Reading the interface between a nanobody and a 2Fe-2S protein

A loop glutamate, met by arginines, a tyrosine and a proline from the starting nanobody, is the landmark of this site. It belongs to the target, a 2Fe-2S iron-sulfur cluster binding domain-containing protein from Myxococcia. None of these binders has been made or tested, so all structures and binding effects are predictions.

Target sequence: MATVRFLNTDDGEVEVEVPLGTSLLEAAQKAHAPEGSACGGVCACSTCHVHVKKGLNLLSEMEDEENDILDKAFDVEAVSRLGCQAKVEREGVLEVVITRESYETWYNEHPKERHARDERIKLTGSPRTRP

Starting nanobody: QVQLQESGGGSVQAGGSLTLSCAASGYDDGFPYMGWFRQAPGKENEGVAAISPYGRRTTYADSVKGRFTISRDNAKDTVYLRMNSLKPEDTAIYYCASGRSLRYLTTNADYWGQGTQVTVSS

Predicted complex (target, then binder):
């Protein structure tokens, strides 16, 4: 089991425990974190782009296909991964930041949730679903 | 802060050997993809060799295959470039580099060292 901590969800930090072999996209789905996946996780787009702030070495090595897709993404950094391709291979704690492109893609794909978030921001000043 | 420091450069006669070292520091946890680039006078920077975090995979430029070997010792946070059968055209400034993948390190890097001169005389 490894701990995946998403640092920038609408509810702040959220973490889940996942078995080895779990992708960061699958971990985000379990955590209900807004990591987009316009291609459905088949390494055809960059919308699952995340920054791995801690635990990059716990993840599978980046293959050429993932690299080529990332070269076309916004905000690529040394710690960038595609969440659908980055699988947890060692136990430990990962700290993951969802990129703005990925966050917006998730809400574009979930318009009811986007509306609800916008209402929460209007009424409370915050996207948080829980106090 | 990520820092890469090369050493081991110098002058050698054609046919000779040198080993370059690169000490890497400032990485939070783990071992980055590492590589070597070189730039000869008047030429573009070129990727020479790269190695994955645990050394399982390596890549080489065609011009150095069979002569150069990249390796790493993760206990020492050090990457090596063993250069054998050196030719005058290997004369260049050699840069240690790190990046996000082997493919990326064929043409670019996220972090660079200061460089070390290698001169091969005929």
């Amino acid at each position: 089991m490894a701990t995946v901590r998403f640092l920038n969800t609408d509810d702040g930090e959220v973490e889940v425990e996942v078995p080895l072999g779990t992708s960061l996209l699958e971990a985000a789905q379990k955590a209900h974190a807004p990591e987009g996946s316009a291609c459905g996780g088949v390494c055809a787009c960059s919308t699952c782009h995340v920054h791995v702030k801690k635990g990059l070495n716990l993840l599978s090595e980046m293959e050429d296909e993932e690299n080529d897709i990332l070269d076309k993404a916004f905000d690529v950094e040394a710690v960038s991964r595609l969440g659908c391709q980055a699988k947890v291979e060692r136990e430990g704690v990962l700290e993951v930041v969802i990129t703005r492109e990925s966050y917006e893609t998730w809400y574009n794909e979930h318009p009811k949730e986007r509306h609800a978030r916008d209402e929460r921001i209007k009424l409370t000043g915050s996207p948080r679903t829980r106090p | 802060q990520v820092q890469l420091q090369e050493s081991g450069g110098g002058s050698v006669q054609a046919g000779g050997s040198l080993t370059l070292s690169c000490a890497a520091s400032g990485y939070d946890d783990g071992f980055p993809y590492m590589g070597w680039f070189r730039q000869a006078p008047g030429k573009e920077n070129e990727g020479v060799a790269a190695i994955s975090p645990y050394g399982r995979r390596t890549t080489y430029a065609d011009s150095v295959k069979g002569r150069f070997t990249i390796s790493r010792d993760n206990a020492k946070d050090t990457v090596y470039l063993r250069m054998n059968s050196l030719k005058p055209e290997d004369t260049a400034i050699y840069y240690c580099a790190s990046g996000r993948s082997l493919r990326y390190l064929t043409t670019n890097a996220d972090y660079w060292g200061q460089g070390t001169q290698v001169t091969v005389s005929s």

Numbering is sequential along each chain, with no antibody scheme. The landmark glutamate is target E61, approached by the binder's CDR1 and CDR2 loops. CDR3 lies against a target helix carrying D64, N67, D68 and D71. Each trial modifies the running best, initially the starting nanobody.

Trial 1 makes D110N in CDR3, where the aspartate rests against target A78. With D110N, the binder's predicted hold on the target tightens, and the mutation is kept. The asparagine still touches A78, while binder R100 gains a hydrogen bond to target N67. Shedding a negative charge plausibly suits this acidic surface.

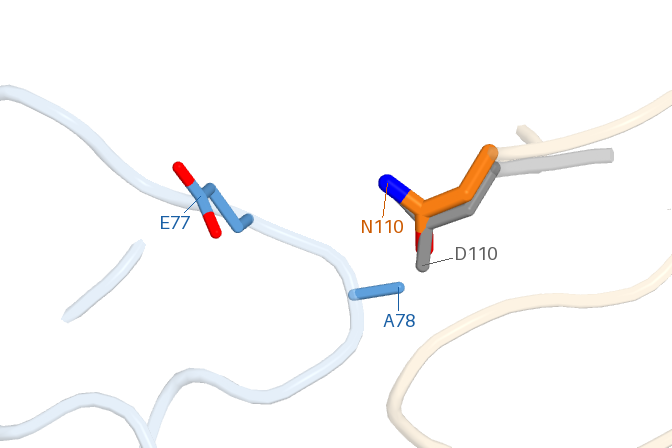
D110N near target E77 and A78, with the old side chain gray, the new one orange and target residues blue. Dashes in these pictures mark polar contacts in a single prediction; the text counts only contacts that most of the models share.

Trial 2 combines F31R in CDR1 with S52Y and Y54G in CDR2. The F31 backbone hydrogen-bonds to target N57, S52 bonds to target E61, and Y54 lies against target N57 and R90. The predicted annotation is strongly affinity-reducing. No reliable binding pose emerges. Crowding at position 52 or lost packing at 54 could contribute, but the effects cannot be separated.

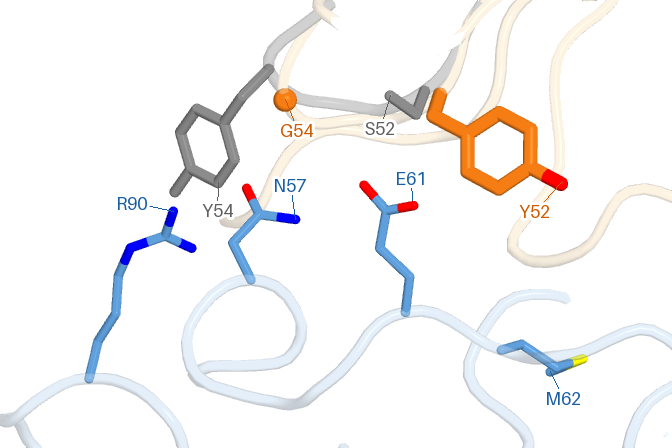
S52Y and Y54G laid onto the earlier pose, near target N57, E61, M62 and R90.

Trial 3 makes G30H in CDR1, where glycine only grazes target N57. Carrying G30H, the binder forms a modelled interaction stronger than that of the running best, and the mutation is carried forward. The histidine settles against target L56, probably supplying packing that glycine cannot.

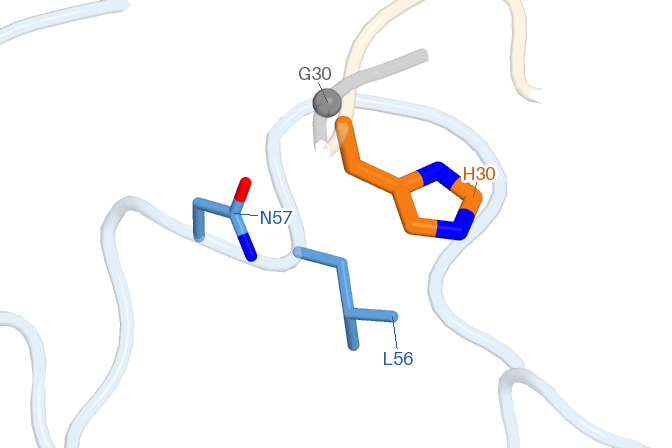
G30H beside target L56 and N57.

Trial 4 makes R103H in CDR3. The arginine lies along target D64 and N67 and forms salt bridges with D64 and D68. R103H probably impairs binding severely, and the model cannot place the variant with confidence. Histidine, shorter and mostly neutral, is likely a poor partner for these aspartates.

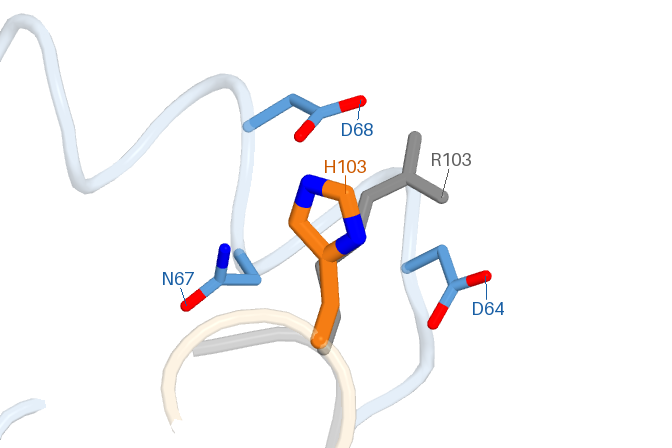
R103H beside target D64, N67 and D68.

Trial 5 combines D29G in CDR1 with P53V and Y54I in CDR2. D29 touches target K54 and hydrogen-bonds to the target G55 backbone. P53 skims target N57 and E61, while Y54 contacts N57 and bonds to target R90. With these mutations, the predicted hold loosens. G29 has no stable contact, V53 meets target L56 and N57, and I54 keeps N57. CDR1 also rearranges its contacts: H30 leaves target L56 for K54 and G55, F31 loses its backbone bond, and P32 reaches target A78. No single mutation can be blamed from this trial.

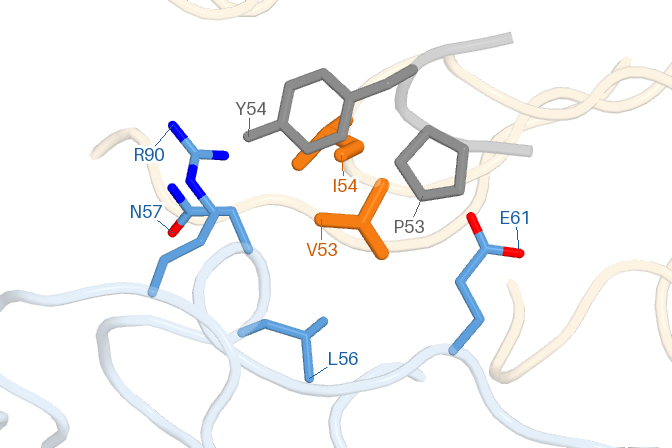
Y54I and P53V near target L56, N57, E61 and R90.

Trial 6 combines F31L, Y104R and N110D. F31 bonds through its backbone to target N57, Y104 in CDR3 brushes target N67 and D71, and N110 touches target A78. The computed annotation is strongly affinity-reducing, with no dependable pose. Reversing D110N probably costs something, though the other mutations may also matter.

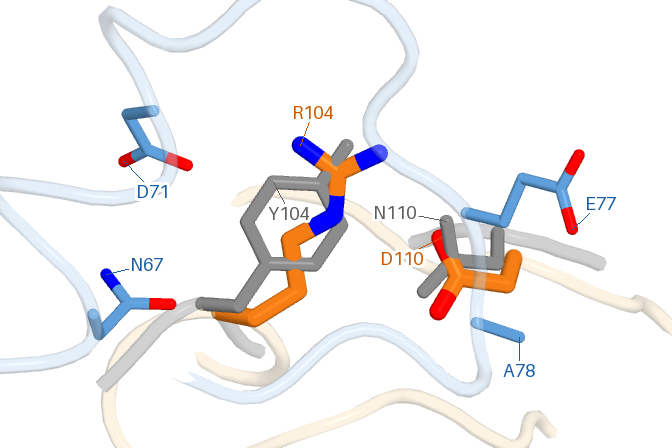
N110D and Y104R near target N67, D71, E77 and A78.

Trial 7 makes S101F in CDR3, where serine nestles against target M62 and hydrogen-bonds to target N67. Carrying S101F, the binder is expected to interact far more weakly than the running best. Its placement becomes uncertain. Phenylalanine lacks the hydroxyl and is probably too large for this spot.

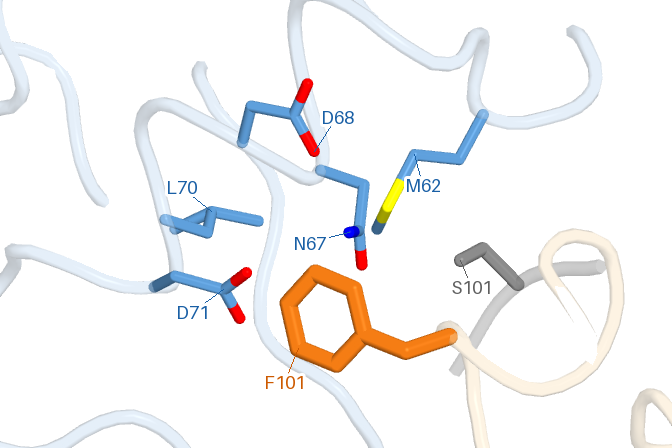
S101F laid onto the earlier pose, near target M62, N67, D68, L70 and D71.

Trial 8 makes R56Y in CDR2, replacing an arginine that sits near another positive charge, target R90. R56Y is predicted to impair binding. The tyrosine finds no lasting partner. Removing repulsion ought to help, so these contacts do not explain the result.

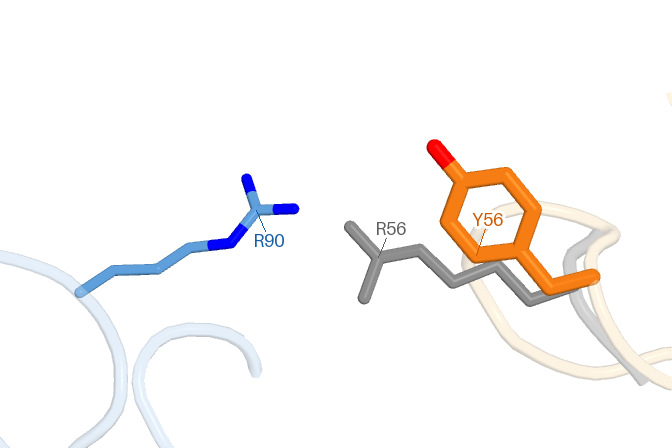
R56Y near target R90.

Trial 9 combines R100W, S101F and Y104H in CDR3. R100 lies across target M62, L70, V76 and A78, hydrogen-bonds to N67 and forms a salt bridge with D71. S101 contacts target M62 and N67, and Y104 grazes N67 and D71. With this set, the modelled hold loosens greatly, and no trustworthy pose remains. S101F is damaging alone, so the cost of replacing R100 cannot be isolated.

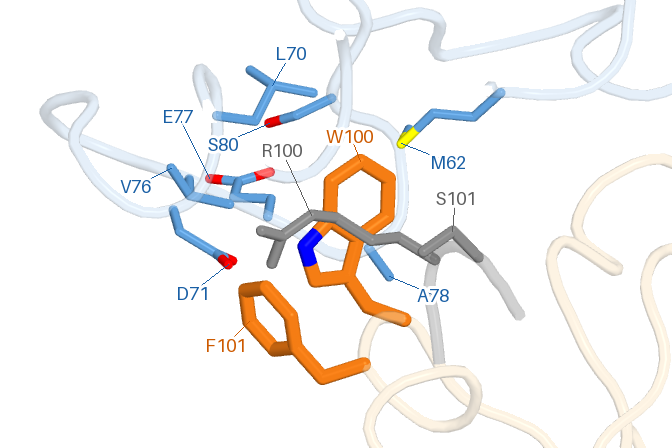
R100W and S101F near target M62, L70, D71, V76 and A78.

Trial 10 makes Y54L, replacing the tyrosine that touches target N57 and hydrogen-bonds to target R90. The predicted annotation is roughly affinity-neutral, and the running best stays. Leucine only brushes R90, suggesting that the tyrosine's hydrogen bond adds little overall.

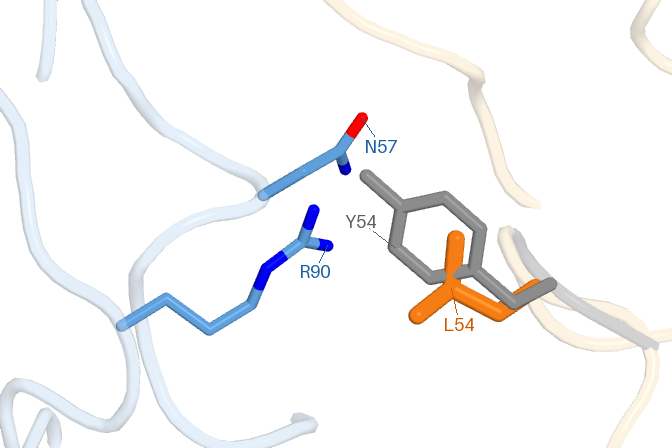
Y54L beside target N57 and R90.

Trial 11 makes Y33W in CDR1. The tyrosine leans on target E61 and hydrogen-bonds to the target M62 backbone. Carrying Y33W, the binder forms a computed interaction much weaker than that of the running best. There is no reliable pose to inspect, but tryptophan is bulkier and probably cannot reproduce the hydroxyl's bond.

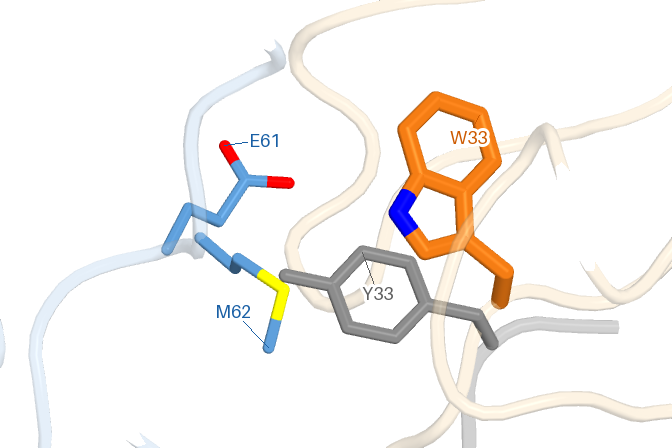
Y33W beside target E61 and M62.

Trial 12 combines S52A, R103H and Y111F. S52 bonds to target E61, R103 pairs with target D64 and D68, and Y111 in CDR3 skims target A78. Together they probably impair binding greatly. A52 loses the hydrogen bond, H103 bonds to D68 but forms no salt bridge, and F111 still skims A78. Binder R100 also loses its bond to the target N67 backbone. The result fits the effect of R103H alone, leaving the others' share unknown.

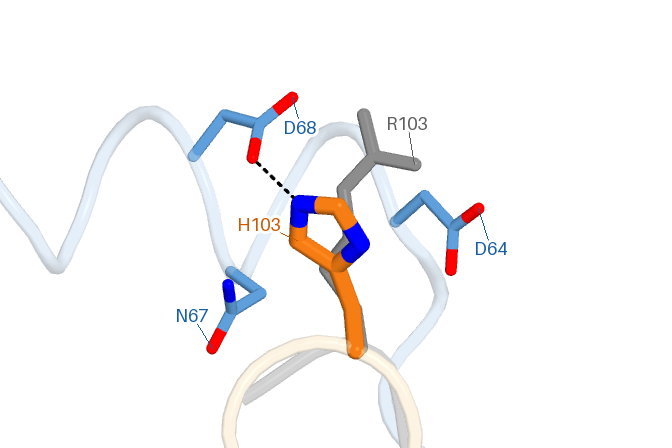
R103H with target D64, N67 and D68.

Trial 13 makes S52K, replacing the serine that hydrogen-bonds to target E61. With S52K, the predicted hold loosens sharply, and the binder cannot be confidently positioned. Lysine complements glutamate in charge, but this position probably has room only for a short side chain.

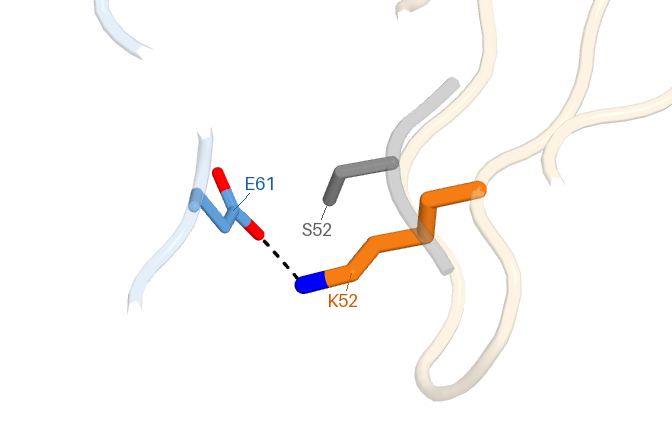
S52K beside target E61.

Trial 14 combines P53V, Y54I and R56S. P53 grazes target N57 and E61, Y54 contacts target N57 and R90, and R56 sits near R90. The predicted annotation is affinity-enhancing, and all three mutations are kept. V53 packs against target L56 and N57, I54 against N57 and R90, and S56 hydrogen-bonds to E61. In CDR1, Y27 reaches target V79, P32 reaches target A78, and H30 trades L56 for a bond to N57. Binder F31 loses its backbone bond, and binder R57 its salt bridge with E61. Better packing and less repulsion may outweigh those losses. Relative to trial 5, this design both retains D29 and adds S56, so either could explain the difference.

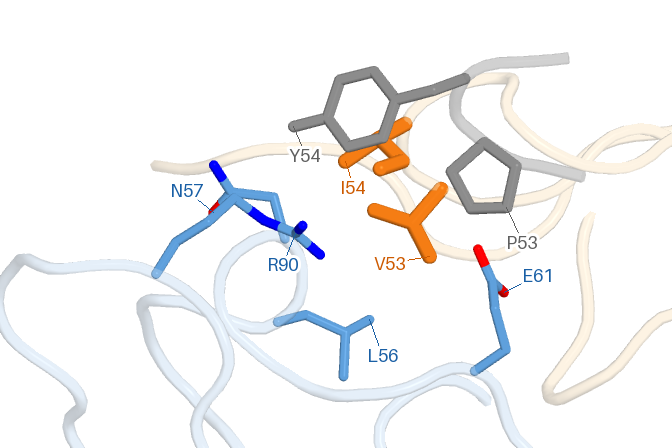
Y54I and P53V with target L56, N57, E61 and R90.

Trial 15 makes D29G alone, removing the side chain that touches target K54 and bonds to the target G55 backbone. Carrying D29G, the binder forms a predicted interaction weaker than that of the running best. Those contacts vanish, while binder N110 gains target E77 and binder Y111 leaves target A78. The aspartate probably anchors CDR1, which may also help explain trial 5.

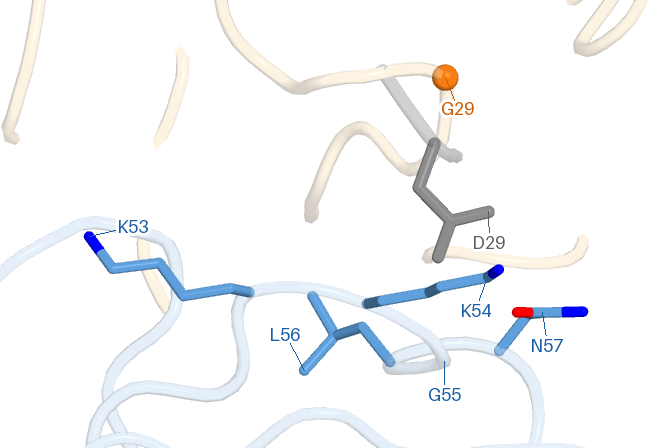
D29G beside target K53 through N57.

Trial 16 combines D29G, Y33H and G55S. D29 holds target K54 and G55, Y33 bonds to target E61 and M62, and the binder's own G55 in CDR2 has no stable partner. The combination is expected to impair binding severely. G29 loses contact and H33 merely grazes E61. Binder S55 and I54 now engage E61, but binder S56 loses its bond to it and R57 its packing. The drop exceeds that of D29G alone, suggesting a further cost from one or both of the other mutations.

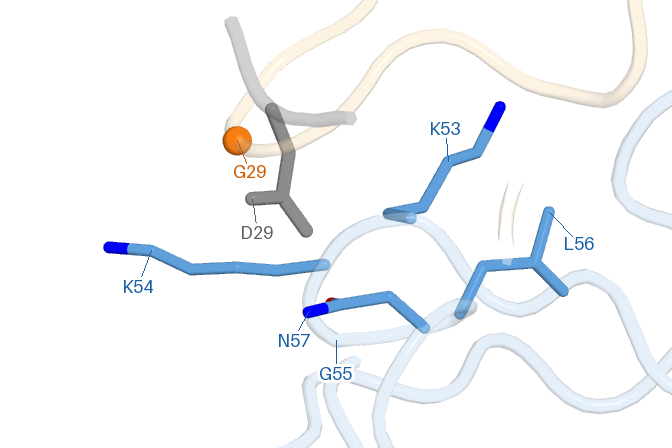
D29G with target K53, K54, G55, L56 and N57.

The best design overall comes from trial 14. It carries G30H, P53V, Y54I, R56S and D110N, has a confidently modelled interface, and is predicted to bind far better than the start.

Final nanobody: QVQLQESGGGSVQAGGSLTLSCAASGYDDHFPYMGWFRQAPGKENEGVAAISVIGSRTTYADSVKGRFTISRDNAKDTVYLRMNSLKPEDTAIYYCASGRSLRYLTTNANYWGQGTQVTVSS

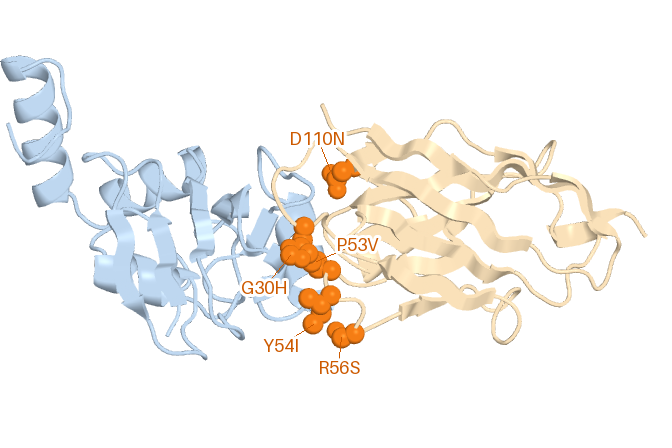
The final complex, with the target pale blue, the binder pale orange and side chains that differ from the start as orange spheres.

Against the target's acidic helix, the predictions favor a long, positive arginine at binder position 103 and a small, polar serine at 101. Binder R100 combines packing with a salt bridge and looks central, though it is never changed alone. At binder position 110, neutral asparagine is preferred to aspartate.

Around target E61, they favor well-fitted hydrogen-bond donors: binder Y33, S52 and, as part of a combined change, S56. Toward target K54 through N57, they favor aspartate at binder position 29, histidine over glycine at 30, and branched hydrophobic residues at 53 and 54 when D29 and S56 accompany them. They discourage bulky replacements at binder positions 33, 52 and 101, tyrosine at 56, glycine at 29, and loss of the charge at 103.